# A minibinder against an Immunity protein 30 domain

## The starting interface

The starting design is a 66-residue minibinder that lays its second and third helices, and the loop between them, against an Immunity protein 30 domain-containing protein from Bacillales. All structures and binding outcomes here are computed predictions, and none comes from an experiment.

Target sequence: MEEWDYNELREYVCEVFTDSVDDGLNSLQAGGRCLYEFANVIEEGETERSVFYLSLLELQLKNGMISSRVYDVAKNIIDNFAVEQYASELNSEEILDLMELVNLLKNNILKIEACIIGE

Starting binder sequence: MSEEEFKEALREILEELRRGEAEDYLEDIRAQFREFAREFKRPPSEALRLLVEAYRAFSEFVRELQ

Structure prediction before any mutation:
Amino acid sequence: MEEWDYNELREYVCEVFTDSVDDGLNSLQAGGRCLYEFANVIEEGETERSVFYLSLLELQLKNGMISSRVYDVAKNIIDNFAVEQYASELNSEEILDLMELVNLLKNNILKIEACIIGE
Amino acid sequence: MSEEEFKEALREILEELRRGEAEDYLEDIRAQFREFAREFKRPPSEALRLLVEAYRAFSEFVRELQ
């Protein structure tokens, strides 16, 4: 399978999510579309899986509705975050970007938890 | 840039943060981190660890100012 770089993966996840919302899907449905479209990417490795779920959590937060499924996976990634796990696959810029994304989500965890919708 | 130049620049940022001299230069420091990462995309493990340490310290410094 073709390897995705950090920015390409985040941009494409954002594109699929945004297009889904523009098509009339709510945040939970758009998240489901992303899970379907990126199923193979999630299986490629832990880095791709982490970038996907963290990006999707951010998108759902911005939309105001967060699925408990996405939250549960992303929260585990955040809680166990050790940047050294990603150093073999990400360059320096991507490492800084990932650290910023994790910091952003950690700093907003109460808002995130207030937006969770049971599935 | 060389590995040694990269590491020395990061140590200087860490010292500025430690001395509390960074608060007027936050955006300059943020830009320096981005420039370092662009110029040295695959630093050796020691240099990478210093980058991560320095960026963590910077992020905490910024958080504490707010």
């Amino acid at each position: 399978m073709e390897e995705w770089d950090y920015n390409e993966l985040r941009e494409y996840v954002c594109e699929v999510f945004t297009d889904s919302v523009d098509d009339g899907l709510n945040s939970l449905q758009a998240g489901g579309r992303c899970l379907y479209e990126f199923a193979n990417v999630i299986e490629e490795g832990e880095t791709e899986r982490s970038v996907f779920y963290l990006s999707l959590l951010e998108l759902q937060l911005k939309n105001g509705m967060i699925s408990s499924r996405v939250y549960d996976v992303a929260k585990n990634i955040i809680d166990n975050f050790a940047v050294e796990q990603y150093a073999s696959e990400l360059n320096s810029e991507e490492i800084l970007d990932l650290m910023e994304l994790v910091n952003l989500l950690k700093n907003n965890i109460l808002k995130i938890e207030a937006c969770i919708i049971g599935e | 840039m060389s590995e040694e130049e990269f590491k020395e620049a990061l140590r200087e940022i860490l010292e500025e943060l430690r001395r509390g001299e960074a608060e007027d230069y936050l955006e300059d420091i943020r830009a320096q981190f981005r420039e370092f990462a662009r110029e040295f995309k695959r630093p050796p493990s020691e240099a990478l660890r210093l980058l991560v340490e320095a960026y963590r310290a910077f992020s905490e410094f910024v958080r504490e100012l707010q």

On binder helix 2, Arg34 rests against target Leu96 and forms salt bridges with Asp97 and Glu100. Binder Ala37 sits against target Ser92, Glu93 and Leu96, and binder Arg38 pairs with Glu93. In the binder's loop, the backbones of Phe40 and Lys41 hydrogen-bond to target Ser92, while Arg42 leans on target Asn91. From helix 3, Leu51 meets target Leu96, Val52 meets target Val83 and Met99, and Tyr55 lies across target Leu96, Met99 and Glu100.

Every substitution is in the binder. Each design is built from the running best and compared with it, beginning with the starting design.

## The loop and its flanking helices

Design 1 changes arginine 34 to phenylalanine, phenylalanine 40 to histidine and arginine 56 to lysine. The result is a large predicted loss. The binder can no longer be placed reliably, so only the old contacts are available to interpret. A phenyl ring at 34 cannot replace the salt bridges to target Asp97 and Glu100, which is a plausible cost. Arg56 only grazes target Val83 and Met99, and Phe40 bonds through its backbone, but either substitution may contribute.

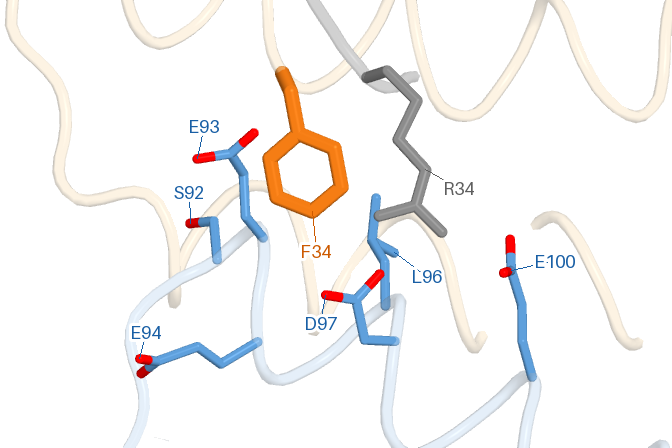
Arginine 34 to phenylalanine, overlaid on the earlier pose, with the old side chain gray, the new one orange and target residues, including Leu96, Asp97 and Glu100, blue. Here and below, any dashes link polar atoms that lie close in one sampled model; a bond that most other predictions lack is treated as absent in the text.

Design 2, with arginine 42 to leucine and arginine 56 to serine, is predicted to impair binding severely. No dependable binding arrangement emerges. Leucine puts a hydrophobic group where Arg42 meets the polar target Asn91, and both substitutions remove positive charge facing an acidic surface. Either effect could matter.

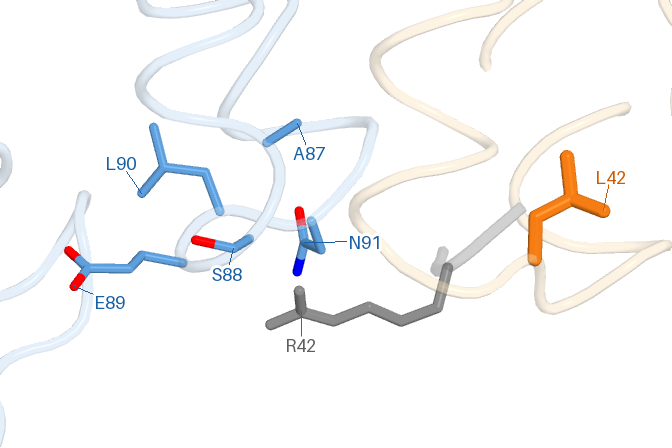
Arginine 42 to leucine, superimposed on the earlier pose beside target residues Ala87 to Asn91.

Design 3 combines lysine 41 to proline with tyrosine 55 to phenylalanine, for a predicted gain. Pro41 keeps the backbone hydrogen bonds to target Ser92 but gives up the lysine's salt bridge to Glu93. Phe55 still covers target Leu96, Met99 and Glu100, without the hydroxyl that bonds to Glu100. These lost contacts do not explain a gain. Proline may stiffen the loop in a useful shape, or a plain ring may better suit the leucine and methionine beneath it. Both substitutions carry forward in the new running best.

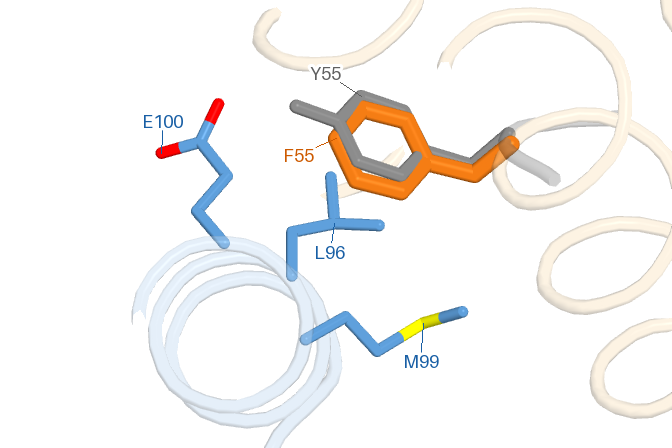
Tyrosine 55 to phenylalanine, with target Leu96, Met99 and Glu100.

## Around target Leu96 and Met99

In design 4, arginine 34 to tyrosine, phenylalanine 55 to alanine and arginine 56 to glutamine are together predicted to be deleterious. Tyr34 lies against target Glu93 and Leu96, but offers Asp97 and Glu100 hydrogen bonds in place of salt bridges. Ala55 scarcely reaches target Leu96 and Met99. Gln56 bonds to target Asn103, whereas Arg56 in the running best pairs with target Glu84. Elsewhere, binder Arg30 gains a salt bridge to target Glu100, and binder Leu48 settles against target Ile95. These additions apparently cannot make up for the missing ring and charges.

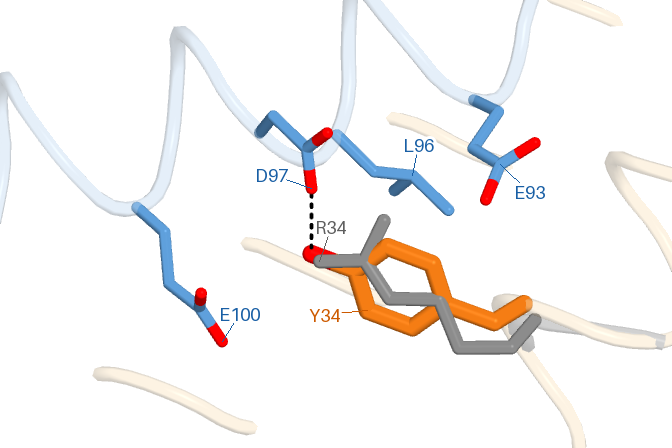
Arginine 34 to tyrosine, with target Glu93, Leu96, Asp97 and Glu100.

Design 5 takes arginine 42 to methionine and phenylalanine 55 to leucine, and the predicted loss is large. The binder's position becomes uncertain. In the running best, Arg42 hydrogen-bonds to the backbone of target Leu90, which a methionine side chain cannot do. Leucine at 55 remains hydrophobic but may cover target Leu96 and Met99 less fully than a ring.

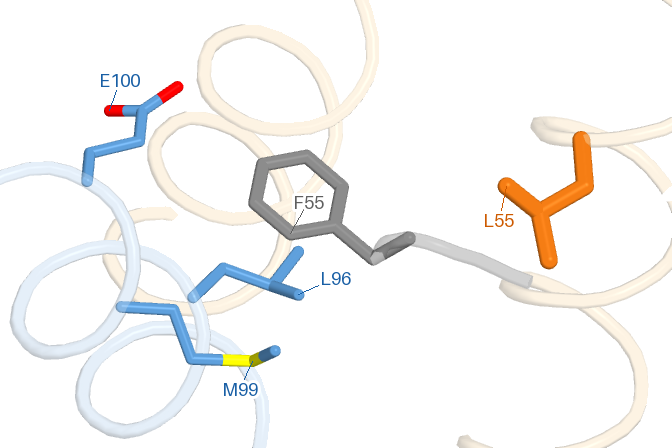
Phenylalanine 55 to leucine, overlaid on the earlier pose near target Leu96, Met99 and Glu100.

## Around target Ser92 and Glu93

Design 6 introduces alanine 37 to leucine, phenylalanine 40 to tyrosine and arginine 63 to glutamate. The set is predicted to be strongly deleterious, and it yields no trustworthy complex. Ala37 sits directly against target Ser92 and Glu93, close to where the backbone of binder Phe40 bonds, so a leucine could push the chains apart. Arg63 only brushes target Asn107, although reversing its charge may be unfavorable near an acidic target.

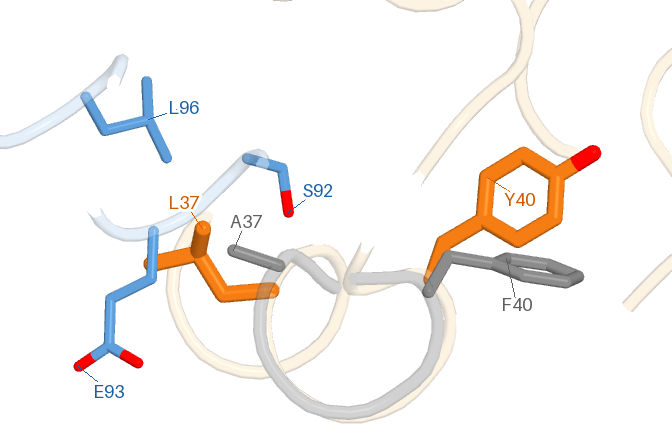
Alanine 37 to leucine and phenylalanine 40 to tyrosine, with target Ser92, Glu93 and Leu96.

Arginine 34 to valine, alanine 37 to glutamine and arginine 63 to glutamine make up design 7, which is predicted to impair binding greatly. Its new contacts cannot be assigned with confidence. Valine has neither the reach nor the charge to pair with target Asp97 and Glu100. Glutamine at 37, although polar, needs much more room against target Ser92 and Glu93 than a methyl group does.

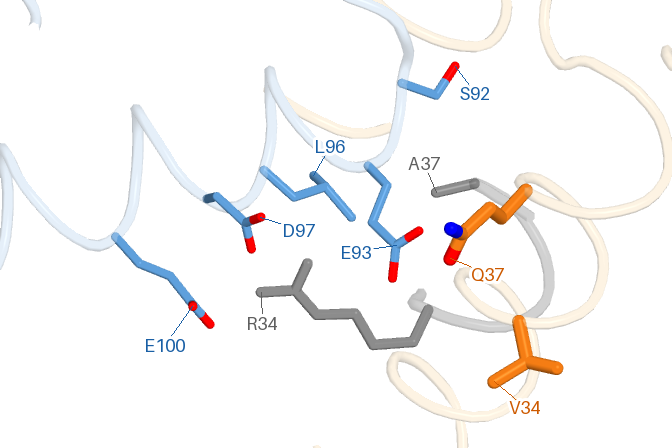
Alanine 37 to glutamine and arginine 34 to valine, set onto the earlier pose with target Ser92, Glu93, Leu96, Asp97 and Glu100.

Design 8 pairs arginine 34 to asparagine with alanine 37 to histidine and gives another large predicted loss. The modelled binder finds no well-defined seat. As in design 7, the charge facing target Asp97 and Glu100 disappears while the residue beside target Ser92 grows, so the two possible causes remain entangled.

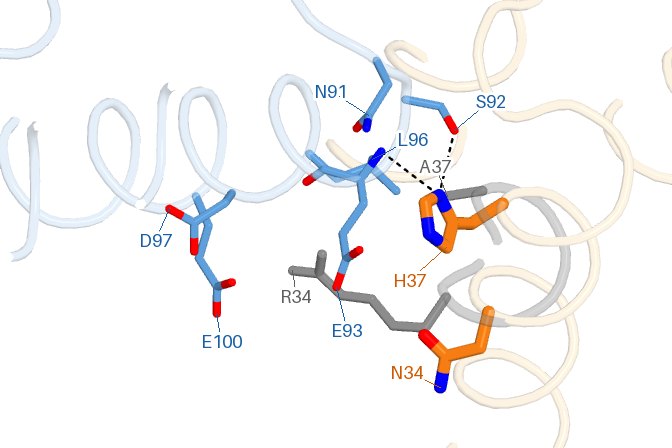
Alanine 37 to histidine and arginine 34 to asparagine, near target Ser92, Glu93, Asp97 and Glu100.

Design 9 alters only the loop, with phenylalanine 40 to histidine and arginine 42 to leucine. This is predicted to be highly deleterious, with the docking left unresolved. A leucine side chain cannot supply the hydrogen bond from Arg42 to the backbone of target Leu90. Histidine could in principle keep the backbone bond to target Ser92, so any cost at 40 may come from how the phenyl ring supports the binder's own loop.

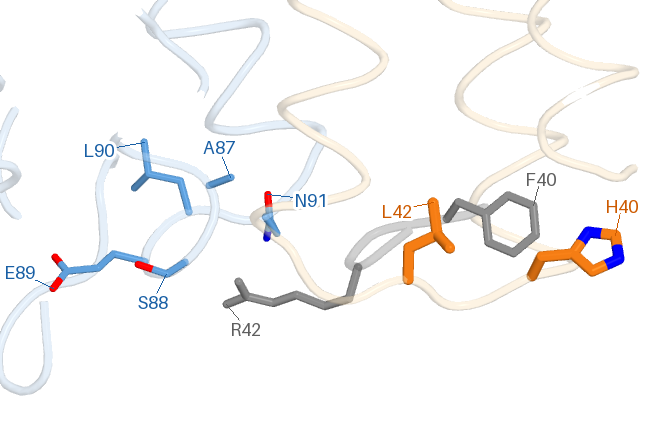
Arginine 42 to leucine and phenylalanine 40 to histidine, overlaid on the earlier pose beside target residues Ala87 to Asn91.

For design 10, alanine 37 to leucine and phenylalanine 55 to methionine bring a large predicted loss. Again there is no reliable placement. Methionine replaces the flat ring over target Leu96 and Met99 with a flexible chain. The enlargement at 37 is shared with designs 6, 7 and 8, which suggests crowding at target Ser92 and Glu93, though none of these designs isolates it.

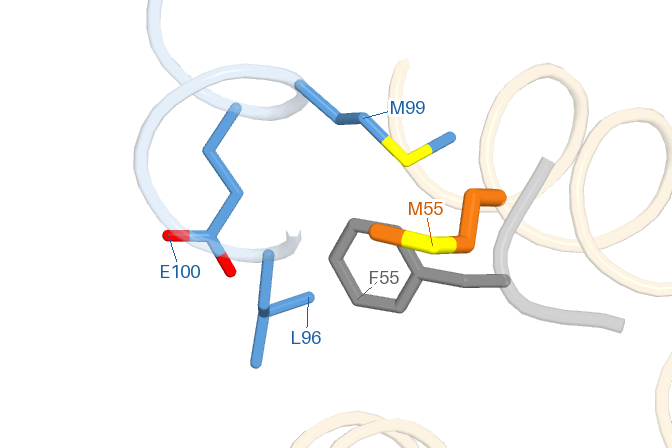
Phenylalanine 55 to methionine, with target Leu96, Met99 and Glu100.

## Along the target helix from Ser92 to Asn107

Design 11 changes arginine 34 to lysine and serine 59 to leucine, and is predicted to improve binding. Lys34 preserves the salt bridges to target Asp97 and Glu100 and also lies against Leu96. Leu59 trades the serine's hydrogen bond to target Asn103 for close contact with Met99, Glu100 and Asn103. Binder Arg30 now pairs with target Glu100, while binder Arg38 and Leu48 nestle against target Glu93 and Ile95, respectively. Keeping the charge while burying more surface is a likely explanation. This becomes the running best, with both substitutions retained.

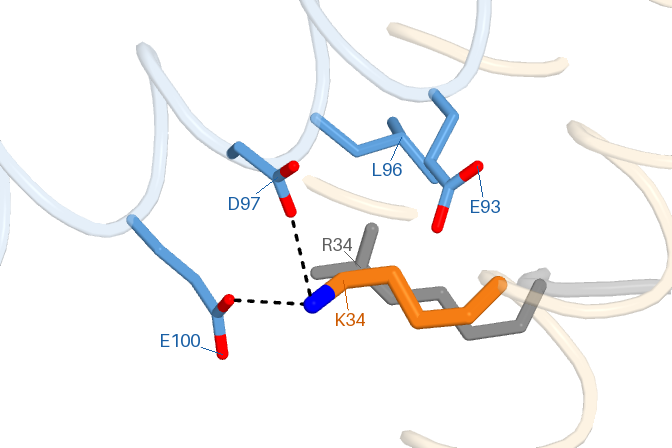
Arginine 34 to lysine, with target Glu93, Leu96, Asp97 and Glu100.

Design 12 carries arginine 30 to lysine, leucine 48 to serine and leucine 59 to asparagine. The outcome is a predicted loss. Lys30 maintains the salt bridge to target Glu100, but Ser48 loses hold of target Ile95, and Asn59 contacts only target Asn103. Binder Leu51 gains contact with target Ser92 and binder Arg56 pairs with target Glu84, yet the reduced hydrophobic coverage seems to outweigh these.

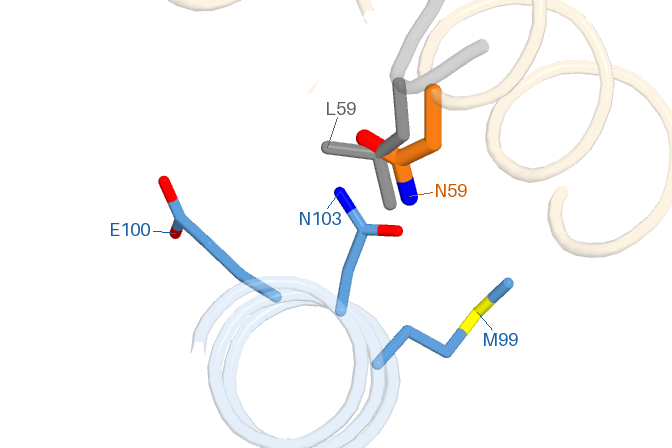
Leucine 59 to asparagine, with target Met99, Glu100 and Asn103.

Leucine 51 to serine and phenylalanine 55 to tyrosine, in design 13, are predicted to impair binding. Ser51 makes only glancing contact with target Leu96, which the leucine meets closely. Tyr55 keeps the ring's contacts and regains the hydrogen bond to target Glu100. Uncovering Leu96 is a likely cost, but the hydroxyl may share responsibility, since its removal is part of the predicted gain in design 3.

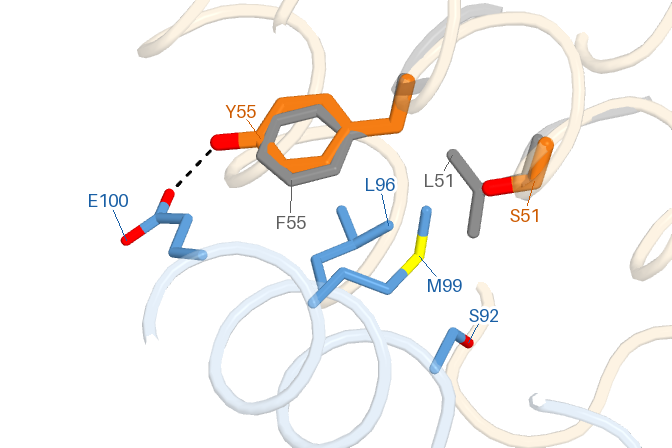
Phenylalanine 55 to tyrosine and leucine 51 to serine, with target Ser92, Leu96, Met99 and Glu100.

Design 14, with arginine 30 to lysine and leucine 48 to valine, is predicted to be roughly neutral. Lys30 again pairs with target Glu100, and Val48 just skims target Ala87 and Ile95. Binder Leu51 picks up target Ser92 as binder Phe55 loses contact with target Glu100. This tolerance suggests that the loss in design 12 owes more to its polar residues at 48 or 59 than to Lys30. The running best is unchanged.

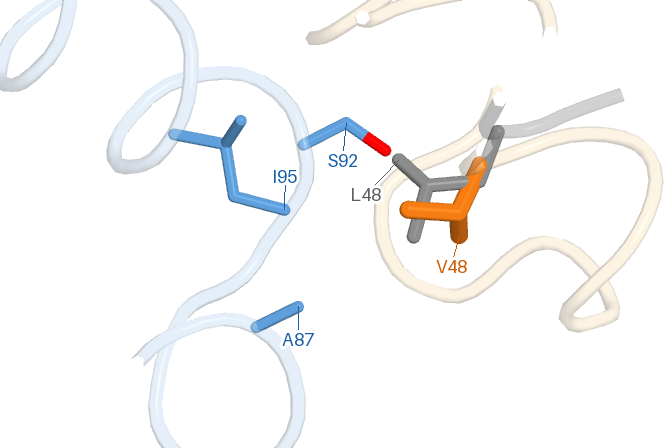
Leucine 48 to valine, with target Ala87, Ser92 and Ile95.

Design 15 makes the substitutions alanine 37 to glutamine and arginine 38 to alanine, at a large predicted loss. Where the binder sits is unclear. Alanine at 38 cannot reproduce the arginine's salt bridge to target Glu93, and glutamine once more adds bulk at 37. Shrinking the neighboring residue does not appear to compensate.

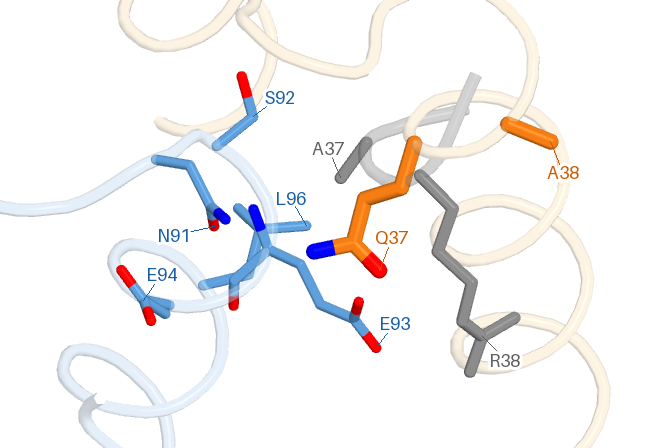
Alanine 37 to glutamine and arginine 38 to alanine, superimposed on the earlier pose near target Ser92, Glu93 and Leu96.

Design 16 combines tyrosine 25 to arginine, phenylalanine 33 to leucine and arginine 63 to asparagine, and is predicted to be beneficial. Where Arg63 simply rests against target Asn107, Asn63 hydrogen-bonds to both Asn103 and Asn107, as suits an amide that can donate and accept. Binder Arg56 also regains its salt bridge to target Glu84. Position 25 has no lasting target contact before or after, and position 33 stays at the fringe of target Leu96. The new bonds offer the most visible explanation, but Arg25 and Leu33 could act through overall charge or internal packing. All three are kept.

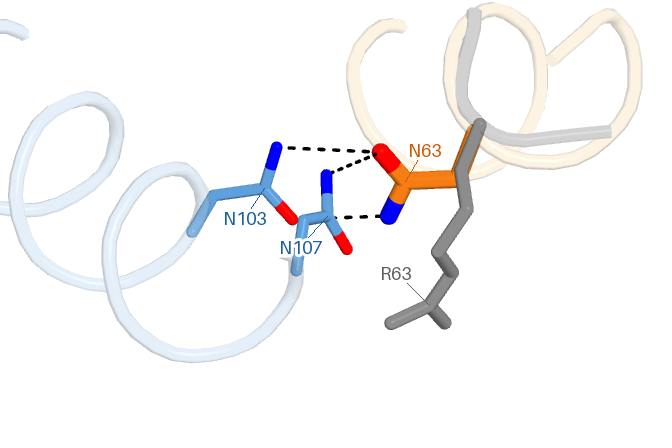
Arginine 63 to asparagine, with target Asn103 and Asn107.

## The whole interface

Design 16 is the best overall, with a large predicted gain over the start. It differs from the starting binder by Arg25, Leu33, Lys34, Pro41, Phe55, Leu59 and Asn63.

Final binder sequence: MSEEEFKEALREILEELRRGEAEDRLEDIRAQLKEFAREFPRPPSEALRLLVEAFRAFLEFVNELQ

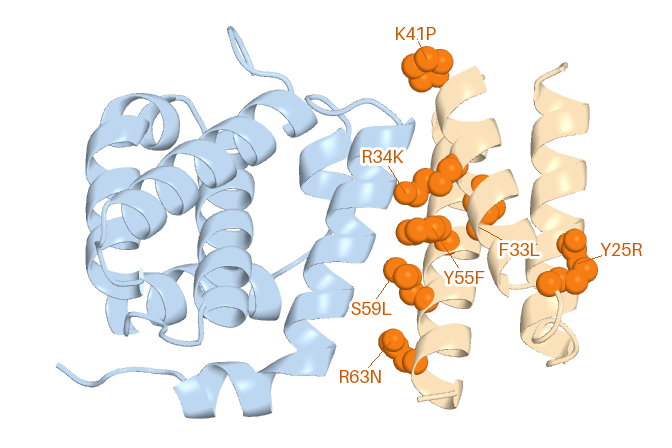
The final complex, with the target pale blue, the binder pale orange and the side chains that differ from the start as orange spheres.

The predictions favor a hydrophobic face on binder helix 3, where Leu48, Leu51, Val52, Phe55 and Leu59 together cover target Val83, Ile95, Leu96 and Met99. Valine appears tolerable at 48. Around this face they favor positive charge, with arginine or lysine at 30 and 34 for the target's Asp97 and Glu100 patch, Arg38 for target Glu93 and Arg56 for target Glu84. At one end, an amide at 63 matches target Asn103 and Asn107. At the other, the favored arrangement is a small Ala37 and a loop of Phe40, Pro41 and Arg42 that presents its backbone to target Ser92.

The predictions disfavor enlarging Ala37 or replacing Phe40 or Arg42, since every large loss includes at least one such substitution. They also argue against removing the charge at 34 or 38, giving up the ring at 55, and placing small polar residues on the hydrophobic face. Because every design carries several substitutions, these preferences are inferences from combinations.